The target is the beta-lactamase hydrolase-like protein phosphatase-like domain-containing protein from Alteromonadaceae, or possibly one domain of it.

Target sequence: MELKQLDDFVYVSGQINKEHVARLAEMGFGHIVCNRPDGEVEDQPGYEQIASEADKYGMSCLYVPIVSSDITATHIRTMSHALKTSKLTLIYCRSGNRSTIMWALCSVAAGEPVDEVIKRARNAGFDVSKALSPFSS

Starting minibinder: SSEERLERMRDLFRIFVVVPFAAMGLFSEEGFEEVFERAWEAMMNDPDARRKFEEAYELFEESLEED

This is the structural model for those sequences.
């Protein structure tokens, strides 16, 4: 499990499994957001499997599946609310890229400078500059 | 299909409108749809604006394909 830090409370990773959930709990994580639609690949751990495991440790979960052709303002609002917590939060998808783009859009919507958001994503190994192009000047 | 692509472009444009409104603290769910529809129509009827949006749409799609 490769956790990459995006900001003080938000970390991103690729796909996780039940054993990773136990480790996240030990590290003090309180919230998991899944951005990966169930069924992208045959042996993919499903969201309910992860959520059920997280519940055993008192962790909350949220399912905000993101397909590149289906990103909506509702996704941004839902994700923004999920990220406004003082809990350590893991967001994940297949590789972390979709989750980082969602975090980036939410951060800009919260008023963070675009250049700082791009820098933080790059430090975590992700390039969000293309996704944020309409907001750059 | 071209119709499906247009609908995806429209969904993304909605995000392009909502993000700066939220950053300015101006967003409310009530009335947002009227603001969006007017902005969409204005963009679609302005060749320069449409070209710029279509370029941003292609960049956004590329960024998500890296996953």

Every structure and outcome here comes from computation, not from measurement.

## Round 1: R14N+S63Y

In the starting design, our first template, binder Arg14 rests against target Ala73, while binder Ser63 touches target Ala131 and hydrogen-bonds through its backbone to target Asn97. Once R14N+S63Y is in place, the binder is predicted to bind far more loosely. No reliable pose emerges, so contacts cannot tell us which replacement is responsible. The template is unchanged.

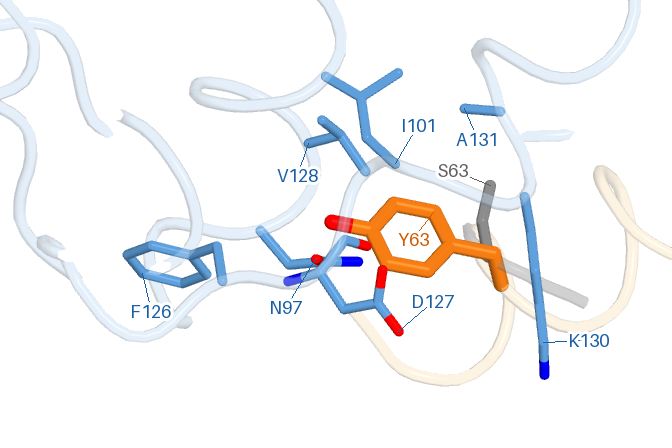
S63Y overlaid on the template's pose near target Asn97, Lys130 and Ala131, with the old side chain gray, the new one orange and target residues blue. Each close-up shows one of several predicted models, with close polar atoms joined by dashes; some don't hold up in repeat predictions, and the text doesn't count them.

## Round 2: R14W+F27H

Binder Arg14, on helix 1, meets target Ala73, and Phe27, in the following loop, lies against target Arg77. With R14W+F27H, predicted binding is much weaker. Trp14 reaches both target residues, but His27 finds no lasting partner. Losing the phenyl ring's packing may be costly, though the tryptophan could also be at fault. Neither replacement is kept.

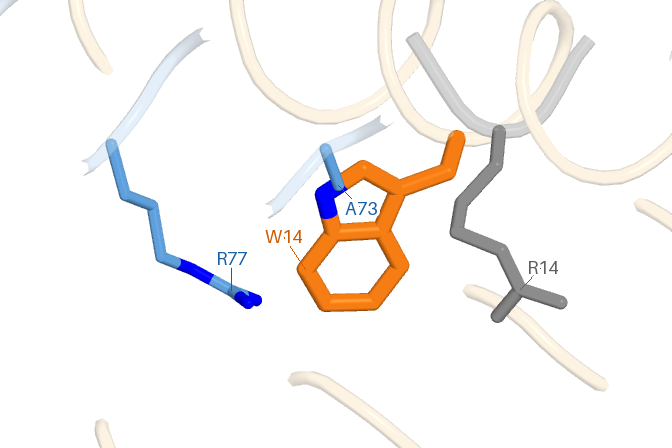
R14W beside target Ala73 and Arg77.

## Round 3: I15A

Binder Ile15, on helix 1, nestles among target Ile71, Thr72 and Ile76. Introducing I15A lowers the predicted affinity. Ala15 touches only target Ala73, and binder Val19 loses target Val108 and Phe135. A methyl group is probably too small to fill this largely nonpolar patch, and the template keeps isoleucine.

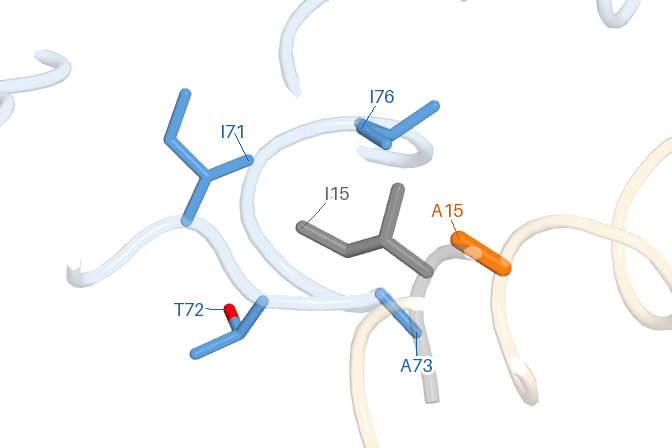
I15A with target Ile71, Thr72, Ala73 and Ile76.

## Round 4: E29Y+S63I

Binder Glu29, on helix 2, forms a salt bridge with target Arg77, and binder Ser63, on helix 3, meets target Asn97 and Ala131. Put simply, E29Y+S63I is expected to make the binder stick far less tightly.

Tyr29 has no stable contact. Ile63 preserves the serine's contacts and adds target Lys130, but binder Glu62 and Glu66 lose their salt bridges to that lysine. Lost charge pairing at either site could explain the drop. The template stands.

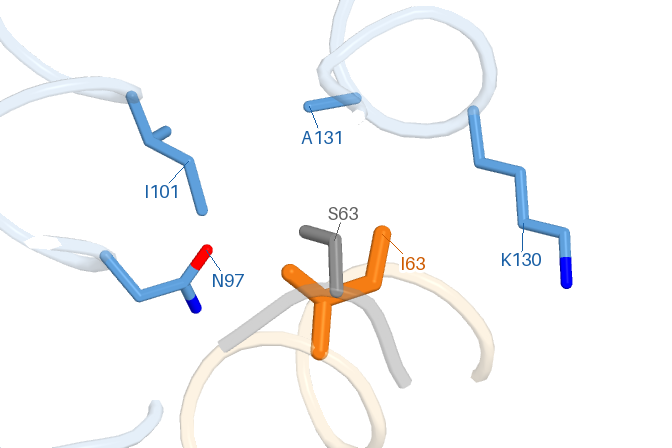
S63I among target Asn97, Ile101, Lys130 and Ala131.

## Round 5: I15K

This replacement puts lysine where binder Ile15 contacts target Ile71, Thr72 and Ile76. Due to I15K, the modelled interaction is severely undermined. There is no trustworthy pose to inspect, but burying a charge among nonpolar groups means giving up its water, a likely penalty here. Ile15 stays.

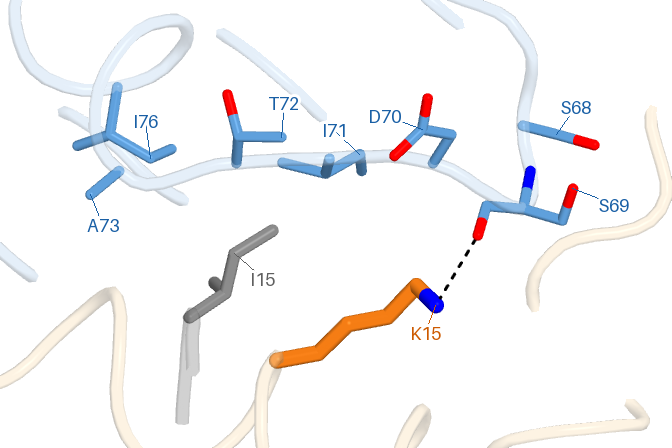
I15K near target Asp70, Ile71, Thr72 and Ile76.

## Round 6: R8L

Binder Arg8, early in helix 1, leans on Ser69 in a target loop. In the R8L variant, predicted recognition of the target is poorer. Leu8 contacts target Ile71 instead, and the binder shifts, its Ile15 leaving target Ile71 for Val108 and Ala109. A long, positive side chain may help align the helix with this polar loop. The leucine is dropped.

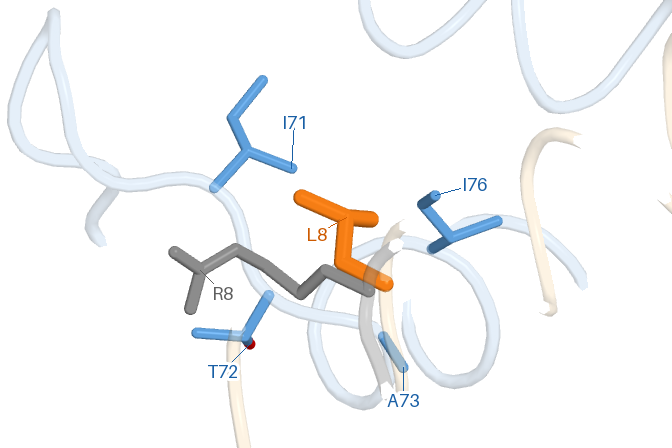
R8L, with the template overlaid on the new pose, near target Ile71, Thr72, Ala73 and Ile76.

## Round 7: L59Q

Binder Leu59, on helix 3, lies along target Lys130. Once L59Q is made, the binder is predicted to hold the target much more loosely, and it cannot be placed with confidence. Lysine has a hydrocarbon stem beneath its charged tip, which leucine plausibly suits better than polar glutamine does. The template retains Leu59.

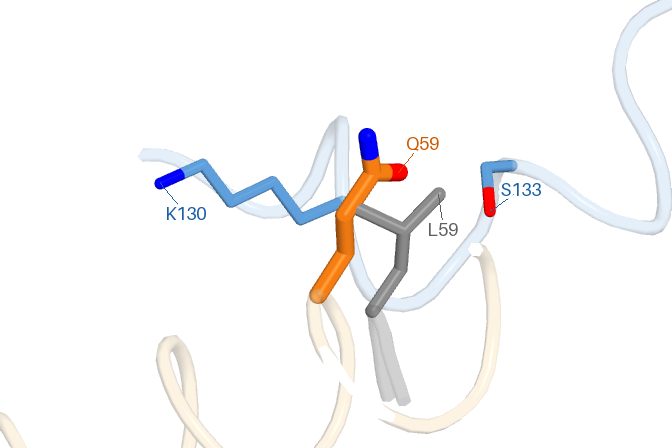
L59Q beside target Lys130 and Ser133.

## Round 8: I15P

Proline now replaces binder Ile15, the neighbor of target Ile71, Thr72 and Ile76. For I15P, computed binding is far weaker. Pro15 touches target Ala73 and Ile76, while binder Phe16 loses target Pro134. Proline offers less reach and lacks the backbone NH that a helix needs, so it probably harms both packing and helix shape. It is not carried forward.

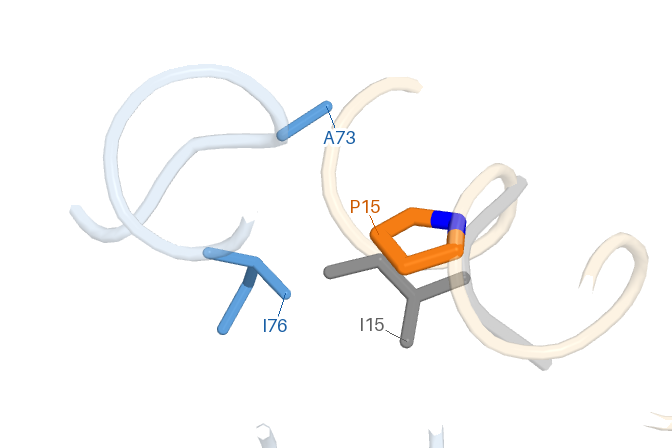
I15P, with the template overlaid on the new pose, beside target Ala73 and Ile76.

## Round 9: V18F+S63E

Binder Val18, on helix 1, only grazes target Ala73, and binder Ser63 sits by target Asn97 and Ala131. Introducing V18F+S63E leaves predicted affinity about the same.

Phe18 covers target Ala73, Ile76 and Arg77. Glu63 gains hydrogen bonds to the backbone of target Lys130 and Ala131, but approaches the target's similarly charged Asp127, and binder Glu66 loses its salt bridge. Gains and costs may cancel. The template does not change.

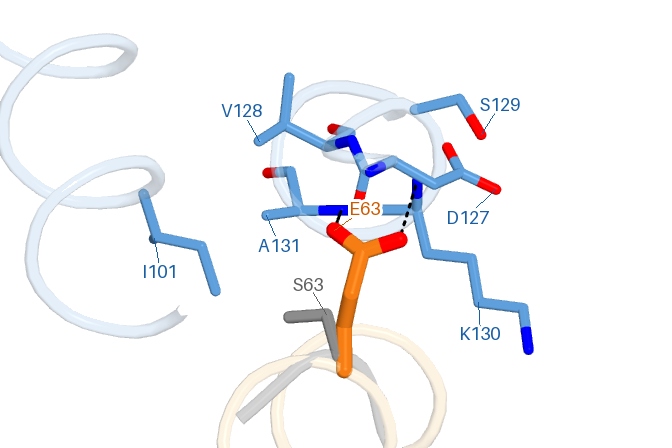
S63E among target Asp127, Val128, Lys130 and Ala131.

## Round 10: V18A+L59F

Binder Val18 is just within reach of target Ala73, while binder Leu59 rests on target Lys130. In short, V18A+L59F makes the modelled binder stick less tightly.

Ala18 makes no persistent contact, and Phe59 adds target Ser133. Elsewhere, binder Pro20 and Ala23 lose target Phe135 and Ala109, respectively. That loosening of helix 1 may outweigh the gains, though it cannot be assigned to either replacement. Both are set aside.

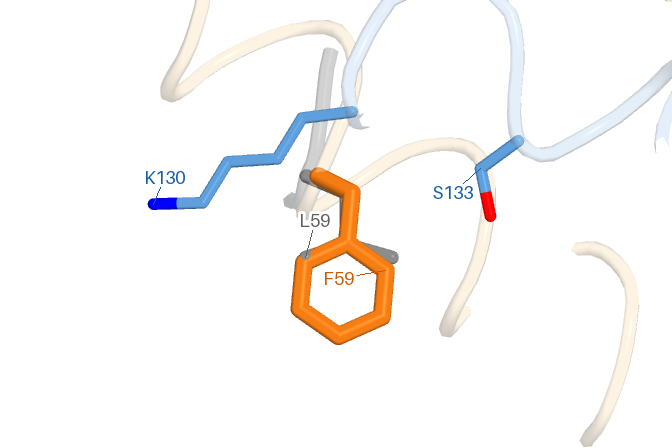
L59F with target Lys130 and Ser133.

## Round 11: R8K+V18L

Binder Arg8 touches target Ser69, and binder Val18 brushes target Ala73. Due to R8K+V18L, the predicted interaction is greatly reinforced.

Lys8 hydrogen-bonds to target Ser69 and forms a salt bridge with target Asp70, while Leu18 settles against target Ala73 and Ile76. Binder Asp11 no longer sits close to the like charge of Asp70, although binder Glu66 loses its bridge to target Lys130. Better charge pairing and fuller nonpolar packing may both help, but neither replacement is tested alone. This variant becomes the template.

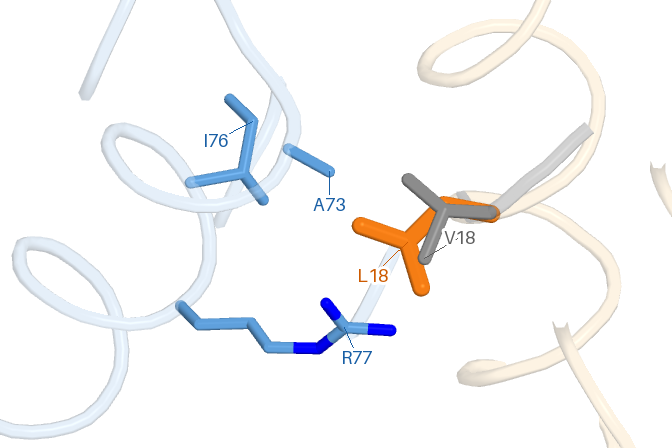
V18L beside target Ala73, Ile76 and Arg77.

## Round 12: I15A

With Lys8 and Leu18 present, binder Ile15 still meets target Ile71, Thr72 and Ile76. In the I15A variant, computed recognition is poorer than in the new template. Ala15 retains only Thr72. As in round 3, alanine seems too small, and nearby Leu18 apparently cannot compensate. The template keeps Ile15.

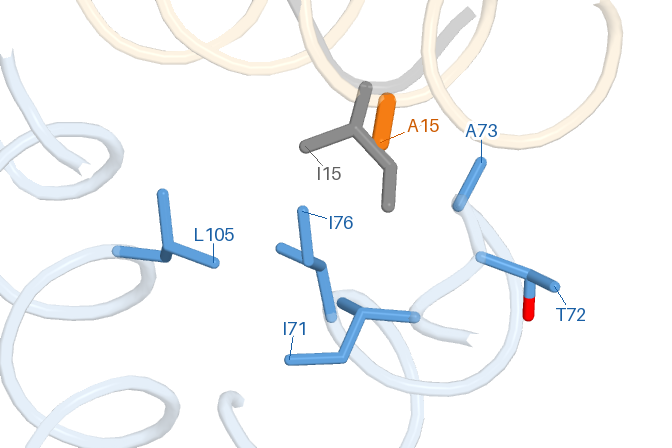
I15A among target Ile71, Thr72, Ile76 and Leu105.

## Round 13: R14E

This replacement reverses the charge of binder Arg14, which lies against target Ala73. Once R14E is introduced, the binder is predicted to bind more tightly.

Glu14 touches the same alanine, while binder Glu61 and Leu64 lose target Ser69 and Ile71, respectively, so the contacts do not explain the gain. One possibility is that a negative charge is more welcome in the vicinity of target Arg77. Glu14 joins Lys8 and Leu18 in the template.

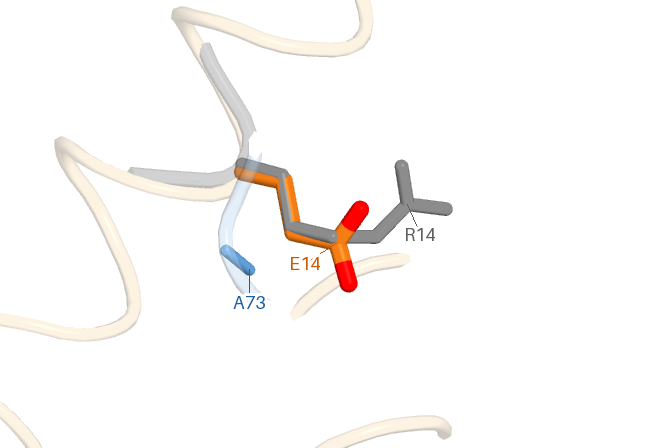
R14E next to target Ala73.

## Round 14: F16L

Binder Phe16, on helix 1, sits against target Pro134 and Phe135. With F16L, expected binding is far looser. Leu16 keeps both partners, but binder Leu18 loses target Ala73 and Ile76, and binder Pro20 loses Phe135. The broad aromatic ring may seat the whole helix in a way leucine cannot, even though both are hydrophobic. Phe16 is retained.

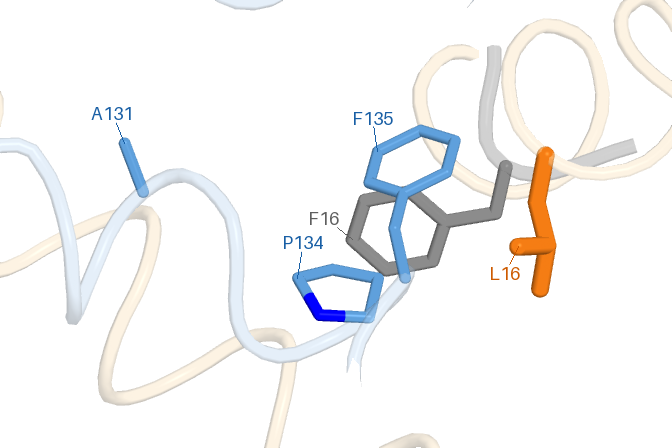
F16L with target Ala131, Pro134 and Phe135.

## Round 15: V19K+F32L

Binder Val19, on helix 1, fits against target Val108, Ala109 and Phe135, while binder Phe32, on helix 2, skims target Arg77. Introducing V19K+F32L sharply lowers the predicted affinity.

Lys19 keeps only Ala109, Leu32 has no regular partner, and the binder moves, separating its Ile15 from target Ile71. A charge in a nonpolar patch is a plausible cause, but a contribution from F32L cannot be excluded. The template stays as it is.

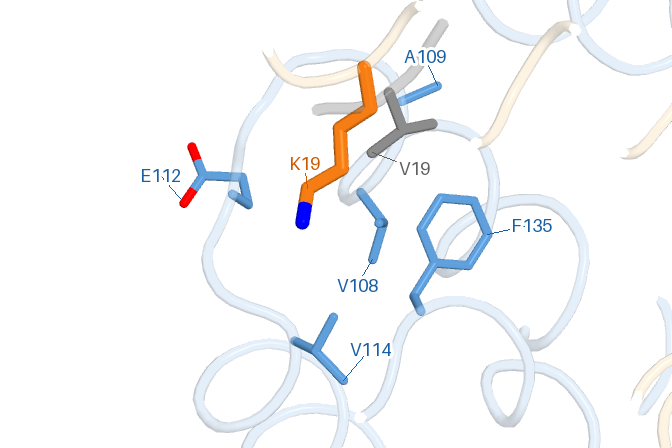
V19K, with the template overlaid on the new pose, near target Val108, Ala109 and Phe135.

## Round 16: F60L

Binder Phe60, on helix 3, spans target Ile71, Ile101, Leu105 and Ala131. Put simply, F60L is predicted to make the binder stick less tightly. Leu60 no longer reaches Ile101 or Leu105, and binder Glu62 loses its salt bridge to target Lys130. The smaller side chain probably leaves this hydrophobic site underfilled, and it is not kept.

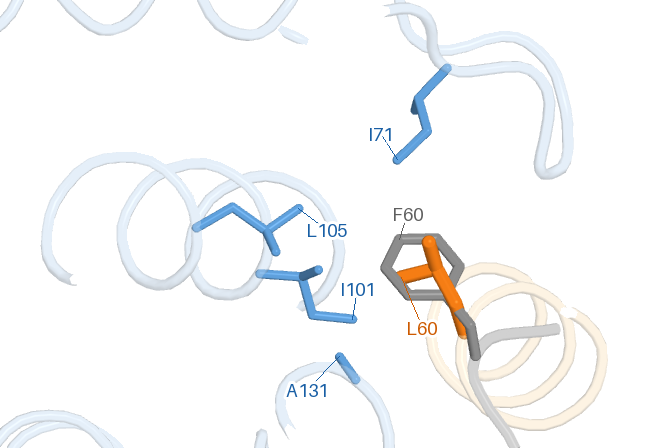
F60L among target Ile71, Ile101, Leu105 and Ala131.

## The final design

The best design overall carries R8K+R14E+V18L. It is predicted to bind far better than the starting design, with a confidently modelled interface.

Final sequence: SSEERLEKMRDLFEIFVLVPFAAMGLFSEEGFEEVFERAWEAMMNDPDARRKFEEAYELFEESLEED

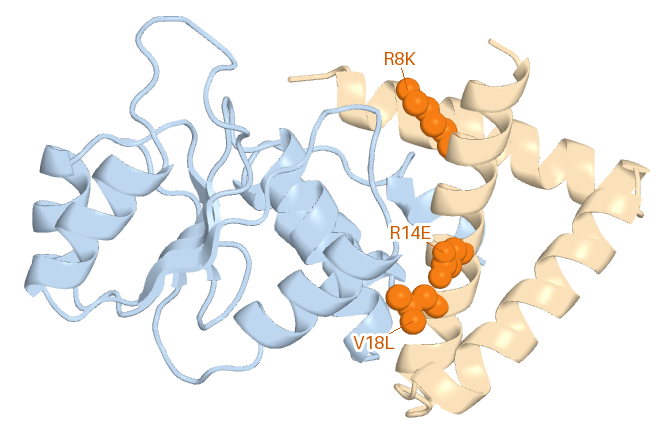
The whole final complex, with the target pale blue, the binder pale orange and the side chains from R8K+R14E+V18L as orange spheres.

## What this target wants

The predictions favor a well-filled hydrophobic center supplied by binder helices 1 and 3. They prefer a substantial aliphatic side chain at binder position 15, isoleucine here, against target Ile71 and Ile76. They also prefer aromatic rings to leucine at binder position 16, against target Pro134 and Phe135, and at position 60, reaching target Ile101 and Leu105. Binder Leu59 suits target Lys130. Nonpolar Leu18 and Val19 appear to extend the binder's packing, though that evidence comes only from paired replacements.

Around this center, the predictions favor a positive residue at binder position 8 near target Ser69 and Asp70, with lysine doing best in the company of Leu18, and glutamate over arginine at position 14. The final model also places binder Phe27 against target Arg77, links the backbones of binder Ala23 and target Ala109, and pairs binder Glu62 and Glu66 with target Lys130 and binder Asp67 with target Arg98. None of these is tested alone.

The changes to avoid, by these predictions, are shrinking the central hydrophobic side chains, putting charged or polar groups in their place, introducing proline at position 15, and trading the charge at position 8 for leucine.